Mutating a nanobody against a CHCH domain-containing protein

The target is a CHCH domain-containing protein from Heterotrichida: MSWNFFDSWKSKRSSEKPIKCNEKEMADQESKCKKIYSVWQECVDNCGFNDPVCREKHLDKYYKCVTIQNRMKTYLLDQDLHK

The starting nanobody, numbered sequentially along its chain, is: QVQLVESGGGLVQAGGSLRLSCAASGFTDPIFFMAWYRQAPGKEREWVAAIESPENRPRYADSVKGRFTISRDNAKNTVYLQMNSLKPEDTAVYYCNVLTFDSSGYRYDYWGQGTQVTVSA

The two are predicted to dock like this:
């Protein structure tokens, strides 16, 4: 079940340019972001929720990964709508 | 304009329960997590619980595990803290905290004004 409040960032169209990609490249990006997220979770589990290294090193990396993922999603959606 | 509105605080006897709410509005950037912190008089603000947007994973400080539950209501854009088996040491002002990232990649922490929880012996 999708949440409007907590899922808004997953469905929000990026103001940045779409990134050209195919379905395989999209799946690879999703896998990459899941791995980065797991590393952040491990950092927090070991060092604490407020640990600045966990936030600056791992959480920021995850956010950048998801931003790229969302730009790829935007490209694929726009391709479907204009065909 | 971003707003975080806490509610549900009050006076309760030890062993009792309270449910705190944090209603979020006006956010234009993605919310990564929402957290509860608390601050007792003369003490530093401490983290209590958090819930993450990507995987809906709750996390708790050791001092509250098994007694507090964080949850959310998508229809109301609201996060809750159910506090059971309250102890006098839980007395504090409870603050809602939201972490966002803007489109340029900067992290922002937002804080509510707080709601007082007082647990009498």
């Amino acid at each position: 079940m999708s949440w409007n409040f907590f899922d808004s960032w997953k469905s929000k169209r990026s103001s940045e340019k779409p990134i050209k990609c195919n379905e395989k490249e999209m799946a690879d990006q999703e896998s990459k972001c899941k791995k980065i997220y797991s590393v952040w979770q491990e950092c927090v589990d070991n060092c604490g929720f407020n640990d600045p290294v966990c936030r600056e090193k791992h959480l920021d990396k995850y956010y950048k990964c998801v931003t790229i993922q969302n730009r790829m999603k935007t490209y694929l959606l726009d391709q479907d709508l204009h065909k | 304009q971003v707003q975080l509105v806490e509610s549900g605080g009050g006076l309760v006897q030890a062993g009792g329960s309270l449910r705190l709410s944090c209603a979020a509005s006006g956010f234009t950037d993605p919310i990564f997590f929402m957290a509860w912190y608390r601050q007792a008089p003369g003490k530093e603000r401490e983290w209590v619980a958090a819930i993450e947007s990507p995987e809906n994973r709750p996390r708790y400080a050791d001092s509250v595990k098994g007694r507090f539950t964080i949850s959310r209501d998508n229809a109301k854009n609201t996060v809750y803290l159910q506090m059971n088996s309250l102890k006098p040491e839980d007395t504090a002002v409870y603050y809602c905290n939201v972490l966002t990232f803007d489109s340029s990649g900067y992290r922002y922490d937002y804080w509510g004004q707080g709601t007082q929880v007082t647990v009498s012996a």

All structures and outcomes here are computed predictions, and binding has not been measured.

1. What does Pro30Ile/Ile51Pro/Ser53Arg do to the binder? Pro30 rests on target Trp9 and Ser53 on target Phe6, while Ile51 has no steady partner. The mutations are expected to reduce affinity, so the starting design remains the parent. The mutant cannot be placed reliably. Proline may distort CDR2, but any of the three could be responsible.

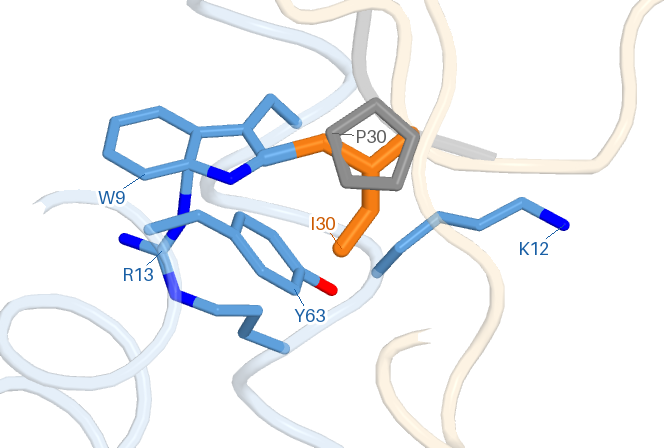
Pro30Ile, with the old side chain gray, the new one orange and target Trp9, Lys12, Arg13 and Tyr63 blue. In every panel, a dashed line is a polar contact in that particular model; the description keeps to bonds found in a majority of the models.

2. How does Arg59Met fare? In CDR2, Arg59 lies against target Val44 and Phe49 and forms a salt bridge with Asp45. The modelled interface deteriorates, and the parent stays. No dependable binding position emerges, perhaps because neutral methionine gives up the salt bridge with nothing in this parent to compensate.

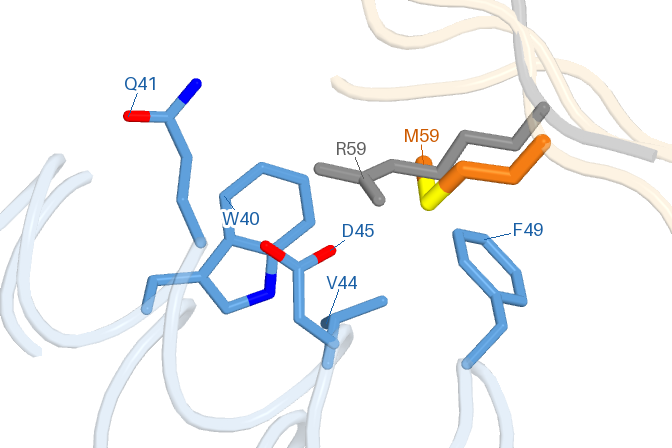
Arg59Met beside target Val44, Asp45 and Phe49.

3. What about Phe33Tyr/Glu52Asp/Arg59Met? Phe33 in CDR1 touches target Phe49 and Arg55, Glu52 in CDR2 touches target Trp40 and hydrogen-bonds to target Tyr37, and Arg59 sits as before. This combination is expected to enhance affinity and becomes the parent. Tyr33 keeps target Phe49 and hydrogen-bonds to Arg55, Asp52 bonds to target Tyr37 and Gln41, and Met59 meets target Trp40 and Phe49. The added hydrogen bonds may let methionine settle on these rings, though the mutations' separate shares are unknown.

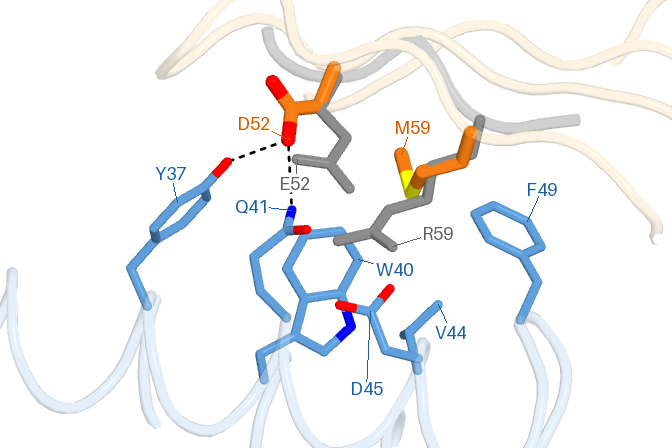
Arg59Met and Glu52Asp near target Tyr37, Trp40, Gln41 and Phe49.

4. What follows from Ser103Gly in CDR3, where the serine grazes target Glu16? Predicted affinity is about the same, and the parent is kept. Glycine brushes target Glu16 and Tyr63, suggesting that neither residue contributes much here.

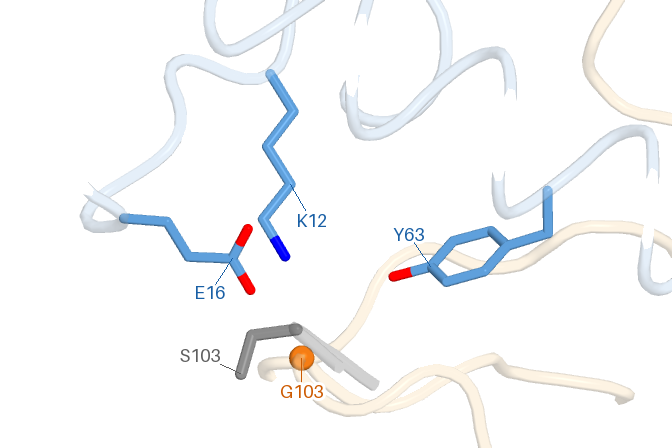
Ser103Gly near target Lys12, Glu16 and Tyr63.

5. How does Gly105Val affect a CDR3 position that skims target Tyr63? The modelled interface holds level, and the mutation is not retained. Valine lies against target Tyr63 and Lys64, and binder Arg107 bonds to the backbone of target Arg55, but these additions bring no evident benefit.

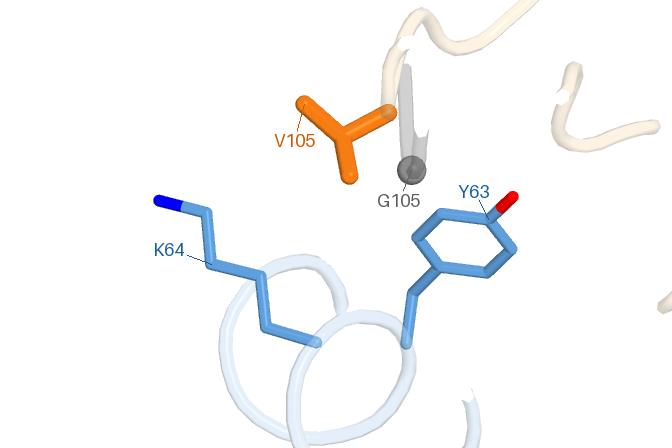
Gly105Val beside target Tyr63 and Lys64.

6. What comes of Ile31Leu/Asp102Gly/Ser103Leu? Ile31 leans on target Phe5, while Asp102 and Ser103 graze target Tyr63 and Glu16, respectively. Expected affinity hardly moves, so the parent stands. Both leucines make only glancing contacts, and the backbones of binder Gly102 and Gly105 hydrogen-bond to target Tyr63. Gains in CDR3 may offset looser packing at position 31.

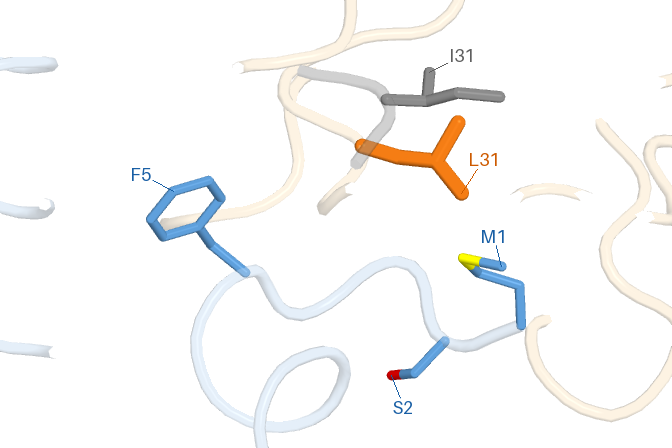
Ile31Leu near target Met1, Ser2 and Phe5.

7. What is the effect of Pro54Thr? This CDR2 proline sits among target Trp9, Tyr37 and Tyr62. The step is expected to reduce affinity and is dropped. Threonine engages only target Tyr62, with a hydrogen bond, while binder Asp52 and Arg57 lose their bonds to target Gln41. A polar side chain may suit this aromatic patch less than a nonpolar one.

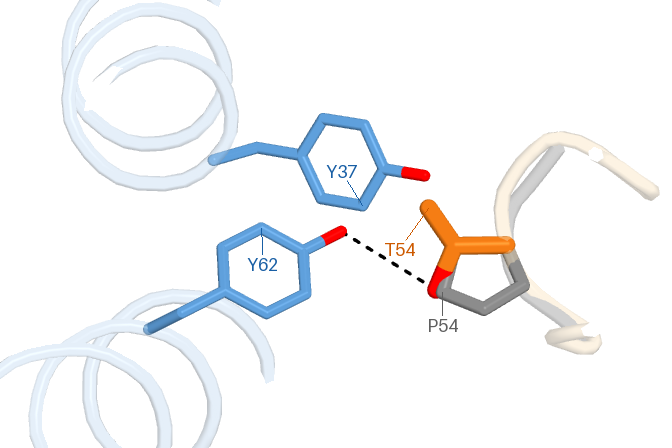
Pro54Thr with target Tyr37 and Tyr62, the old binder overlaid on the new pose.

8. How does Glu55Leu/Leu99Tyr/Arg107His compare with the parent? Glu55 touches target Tyr37, Leu99 brushes target Arg55 and Leu59, and Arg107 pairs with target Asp60 beside the like-charged Arg55. The modelled interface deteriorates, and the parent stays. Leu55 keeps the same partner, Tyr99 presses on target Arg55 and Leu59, and His107 hydrogen-bonds to target Asp60. Tyrosine's bulk may shift the binder, whose Arg57 loses a salt bridge to target Asp45, but no mutation is isolated.

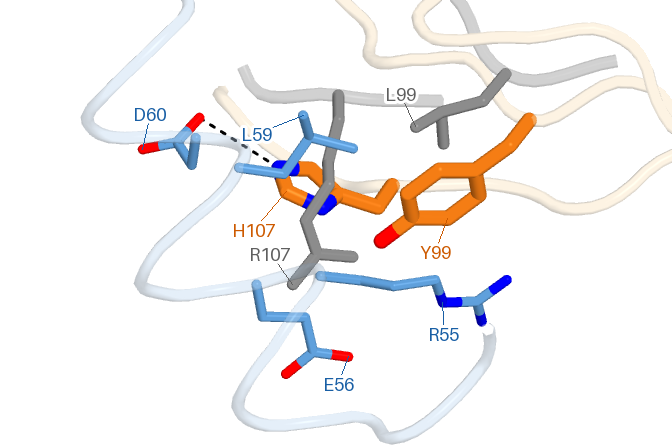
Arg107His and Leu99Tyr near target Arg55, Leu59 and Asp60.

9. What happens with Tyr33Trp/Ser53Leu/Phe101Arg? Tyr33 engages target Phe49 and Arg55, Ser53 touches target Phe6, and Phe101 in CDR3 covers target Leu59 and Tyr63. The set is expected to reduce affinity sharply and is discarded. The binder has no reliable placement. Crowding at positions 33 and 53, or a charge on a hydrophobic patch, could be the cause.

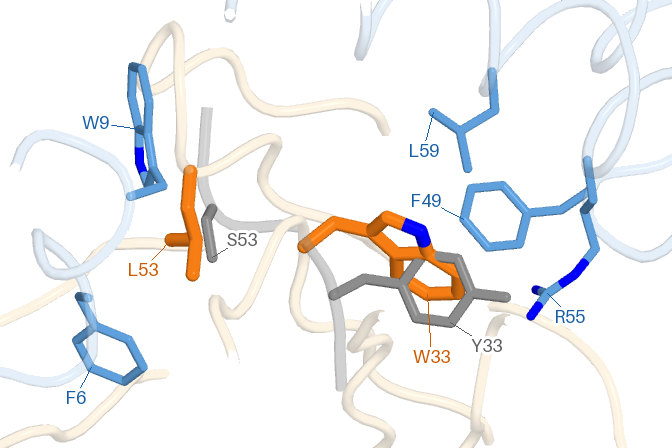
Tyr33Trp and Ser53Leu near target Phe6, Trp9, Phe49 and Arg55.

10. What does Arg107His do alone, given the arginine's salt bridge to target Asp60 and closeness to Arg55? Predicted affinity is essentially unchanged, and the parent keeps arginine. Histidine rests on target Tyr63, while binder Ser103 and Ser104 hydrogen-bond to target Ser15 and Glu16. The salt bridge seems replaceable, so its loss alone is unlikely to explain step 8.

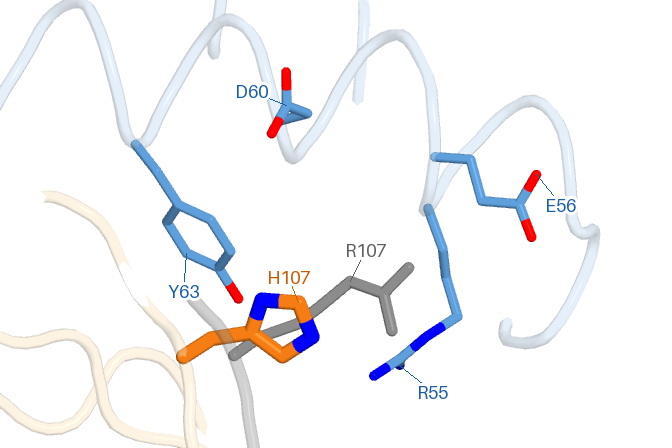
Arg107His near target Arg55, Asp60 and Tyr63.

11. Where does Ile31Leu/Phe32Tyr/Tyr33Phe take CDR1? Ile31 touches target Phe5, Phe32 nestles among target Trp9, Trp40, Leu59 and Tyr62, and Tyr33 engages target Phe49 and Arg55. The modelled interface deteriorates greatly, leaving the parent in place. No trustworthy complex emerges. Adding a hydroxyl in a hydrophobic pocket and removing a hydrogen-bonded one next door may both be costly.

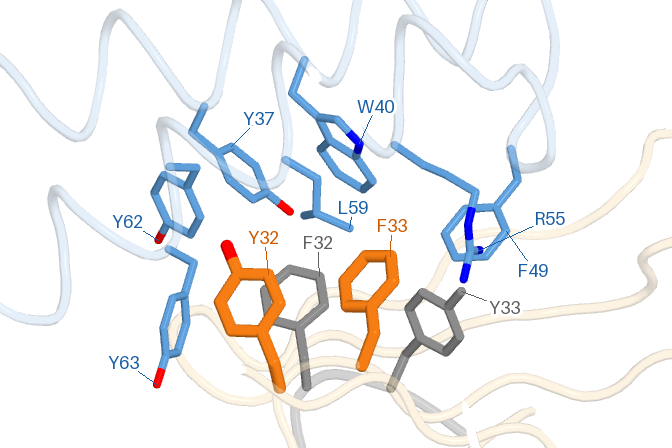
Phe32Tyr and Tyr33Phe among target Trp40, Phe49, Arg55, Leu59 and Tyr62.

12. What of Tyr106Arg, at a CDR3 position with no steady target partner? It is expected to enhance affinity and joins the parent. Arginine finds no lasting partner either, and binder Asp52 loses its bond to target Gln41, so the contacts do not explain the gain.

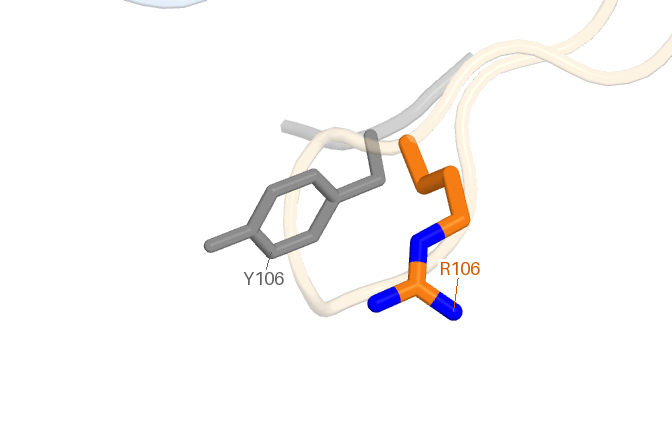
Tyr106Arg, with no target residue near enough to draw.

13. How does Phe32His fare in the pocket of target Trp9, Trp40, Leu59 and Tyr62? The mutation is expected to reduce affinity greatly and is rejected. Histidine keeps target Leu59 and Tyr62 but trades the tryptophans for Tyr37 and Tyr63. Binder Pro54, Met59 and Phe101 also lose contacts, although others form. The pocket probably prefers a nonpolar ring.

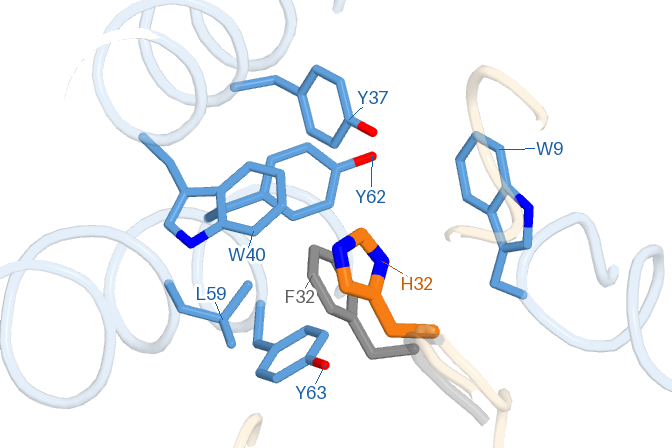
Phe32His among target Trp9, Tyr37, Trp40, Leu59, Tyr62 and Tyr63.

14. What results from Asp29Trp/Tyr33Asn/Met34Tyr? Asp29 forms a salt bridge with target Arg13, Tyr33 engages target Phe49 and Arg55, and Met34 touches target Phe5. The modelled interface deteriorates severely, and the parent stays. The mutant's position is uncertain, plausibly because CDR1 loses both a charge pair and its ring against target Phe49.

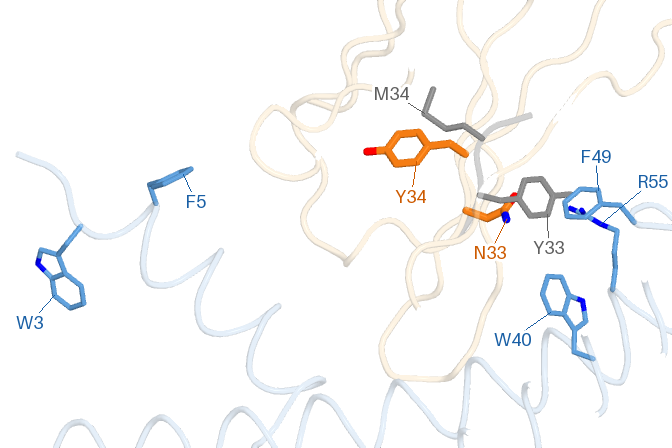
Tyr33Asn and Met34Tyr near target Phe5, Trp40, Phe49 and Arg55.

15. What does Pro54Val/Glu55Leu/Phe101Tyr do? Pro54 touches target Trp9, Tyr37 and Tyr62, Glu55 touches target Tyr37, and Phe101 covers target Leu59, Asp60 and Tyr63. The modelled interface improves greatly, giving a new parent. The binder shifts: Val54 meets target Phe5 and Val66, Leu55 has no steady partner, and Tyr101 stays on target Tyr63 while hydrogen-bonding to Asp60 and, through backbone, Arg13. Binder Pro30 and Phe32 gain target Phe5, and Phe32 leaves the tryptophans. Fresh nonpolar packing and the hydrogen bonds may act together.

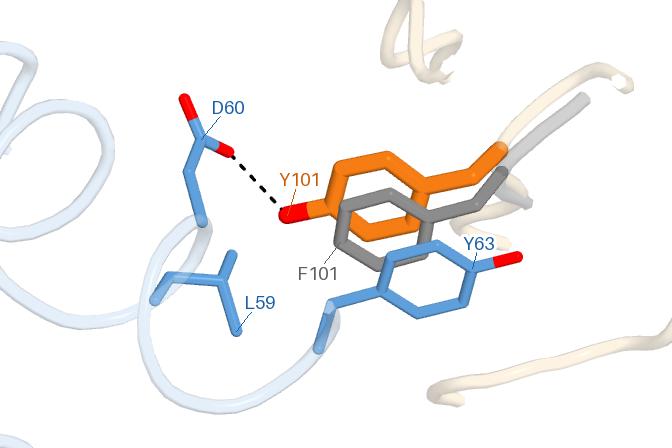
Phe101Tyr beside target Leu59, Asp60 and Tyr63.

16. What is the outcome of Pro30Gly? This CDR1 proline now lies along target Phe5, Ser8, Trp9 and Lys12. The step is expected to reduce affinity steeply, so proline stays. Glycine only skims target Ser8 and Trp9, probably sacrificing both packing surface and loop stiffness.

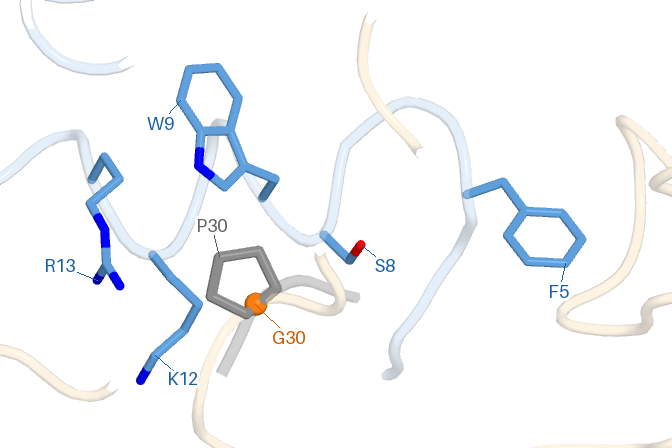
Pro30Gly beside target Phe5, Ser8, Trp9 and Lys12.

17. How does Tyr33Trp/Ala50Gly/Arg57Tyr turn out? Tyr33 hydrogen-bonds to target Trp40 and touches Phe49 and Leu59, Ala50 touches target Phe49, and Arg57 rests on target Tyr37 while bonding to Tyr62. The modelled interface deteriorates markedly, and the parent is kept. Trp33 retains target Trp40 and Phe49 without the hydrogen bond, Gly50 loses contact, and Tyr57 meets target Lys34 and Tyr37. A looser fit around target Phe49, which binder Ala35 also leaves, may contribute.

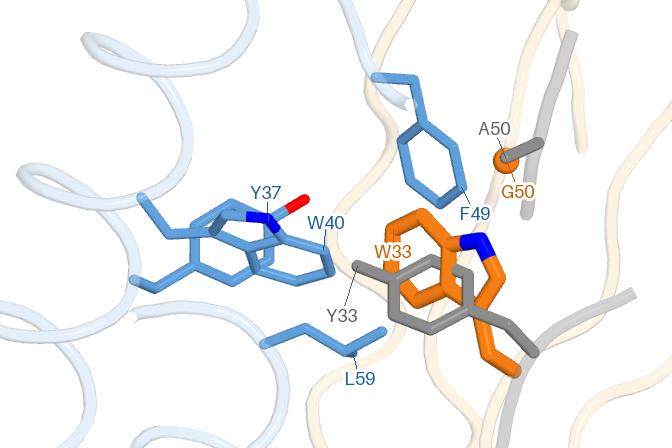
Tyr33Trp and Ala50Gly near target Tyr37, Trp40, Phe49 and Leu59.

The best design combines steps 3, 12 and 15 as Phe33Tyr/Glu52Asp/Pro54Val/Glu55Leu/Arg59Met/Phe101Tyr/Tyr106Arg. Its interface is modelled with confidence and improves greatly on the start.

Its sequence is: QVQLVESGGGLVQAGGSLRLSCAASGFTDPIFYMAWYRQAPGKEREWVAAIDSVLNRPMYADSVKGRFTISRDNAKNTVYLQMNSLKPEDTAVYYCNVLTYDSSGRRYDYWGQGTQVTVSA

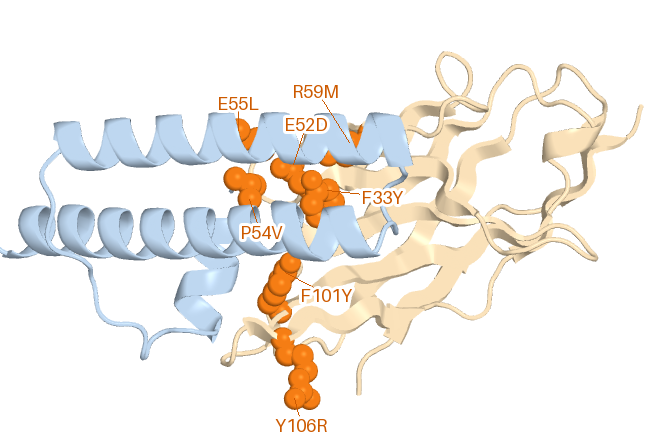
The whole final complex, with the target pale blue, the binder pale orange and side chains that differ from the start as orange spheres.

For this target, the predictions favor a binder that fits closely against its aromatic side chains. In CDR1, single mutations support a rigid Pro30 against target Phe5 and Trp9, and a nonpolar Phe32 among target Phe5, Leu59, Tyr62 and Tyr63. Combined mutations suggest hydrogen-bonding rings at Tyr33, by target Trp40 and Phe49, and at Tyr101, by target Asp60 and Tyr63. They also suggest nonpolar Val54 and Met59, the latter favored only alongside Tyr33 and Asp52. Binder Asp29, Arg107 and Asp109 pair with target Arg13, Asp60 and Arg55, respectively, though Arg107 appears replaceable, and Arg106 is favored for no visible reason.

The predictions argue against glycine at binder position 30, histidine at 32 and threonine at 54. Every combination that replaces Tyr33 also fares far worse, while extra contacts from binder positions 102 to 105 offer little.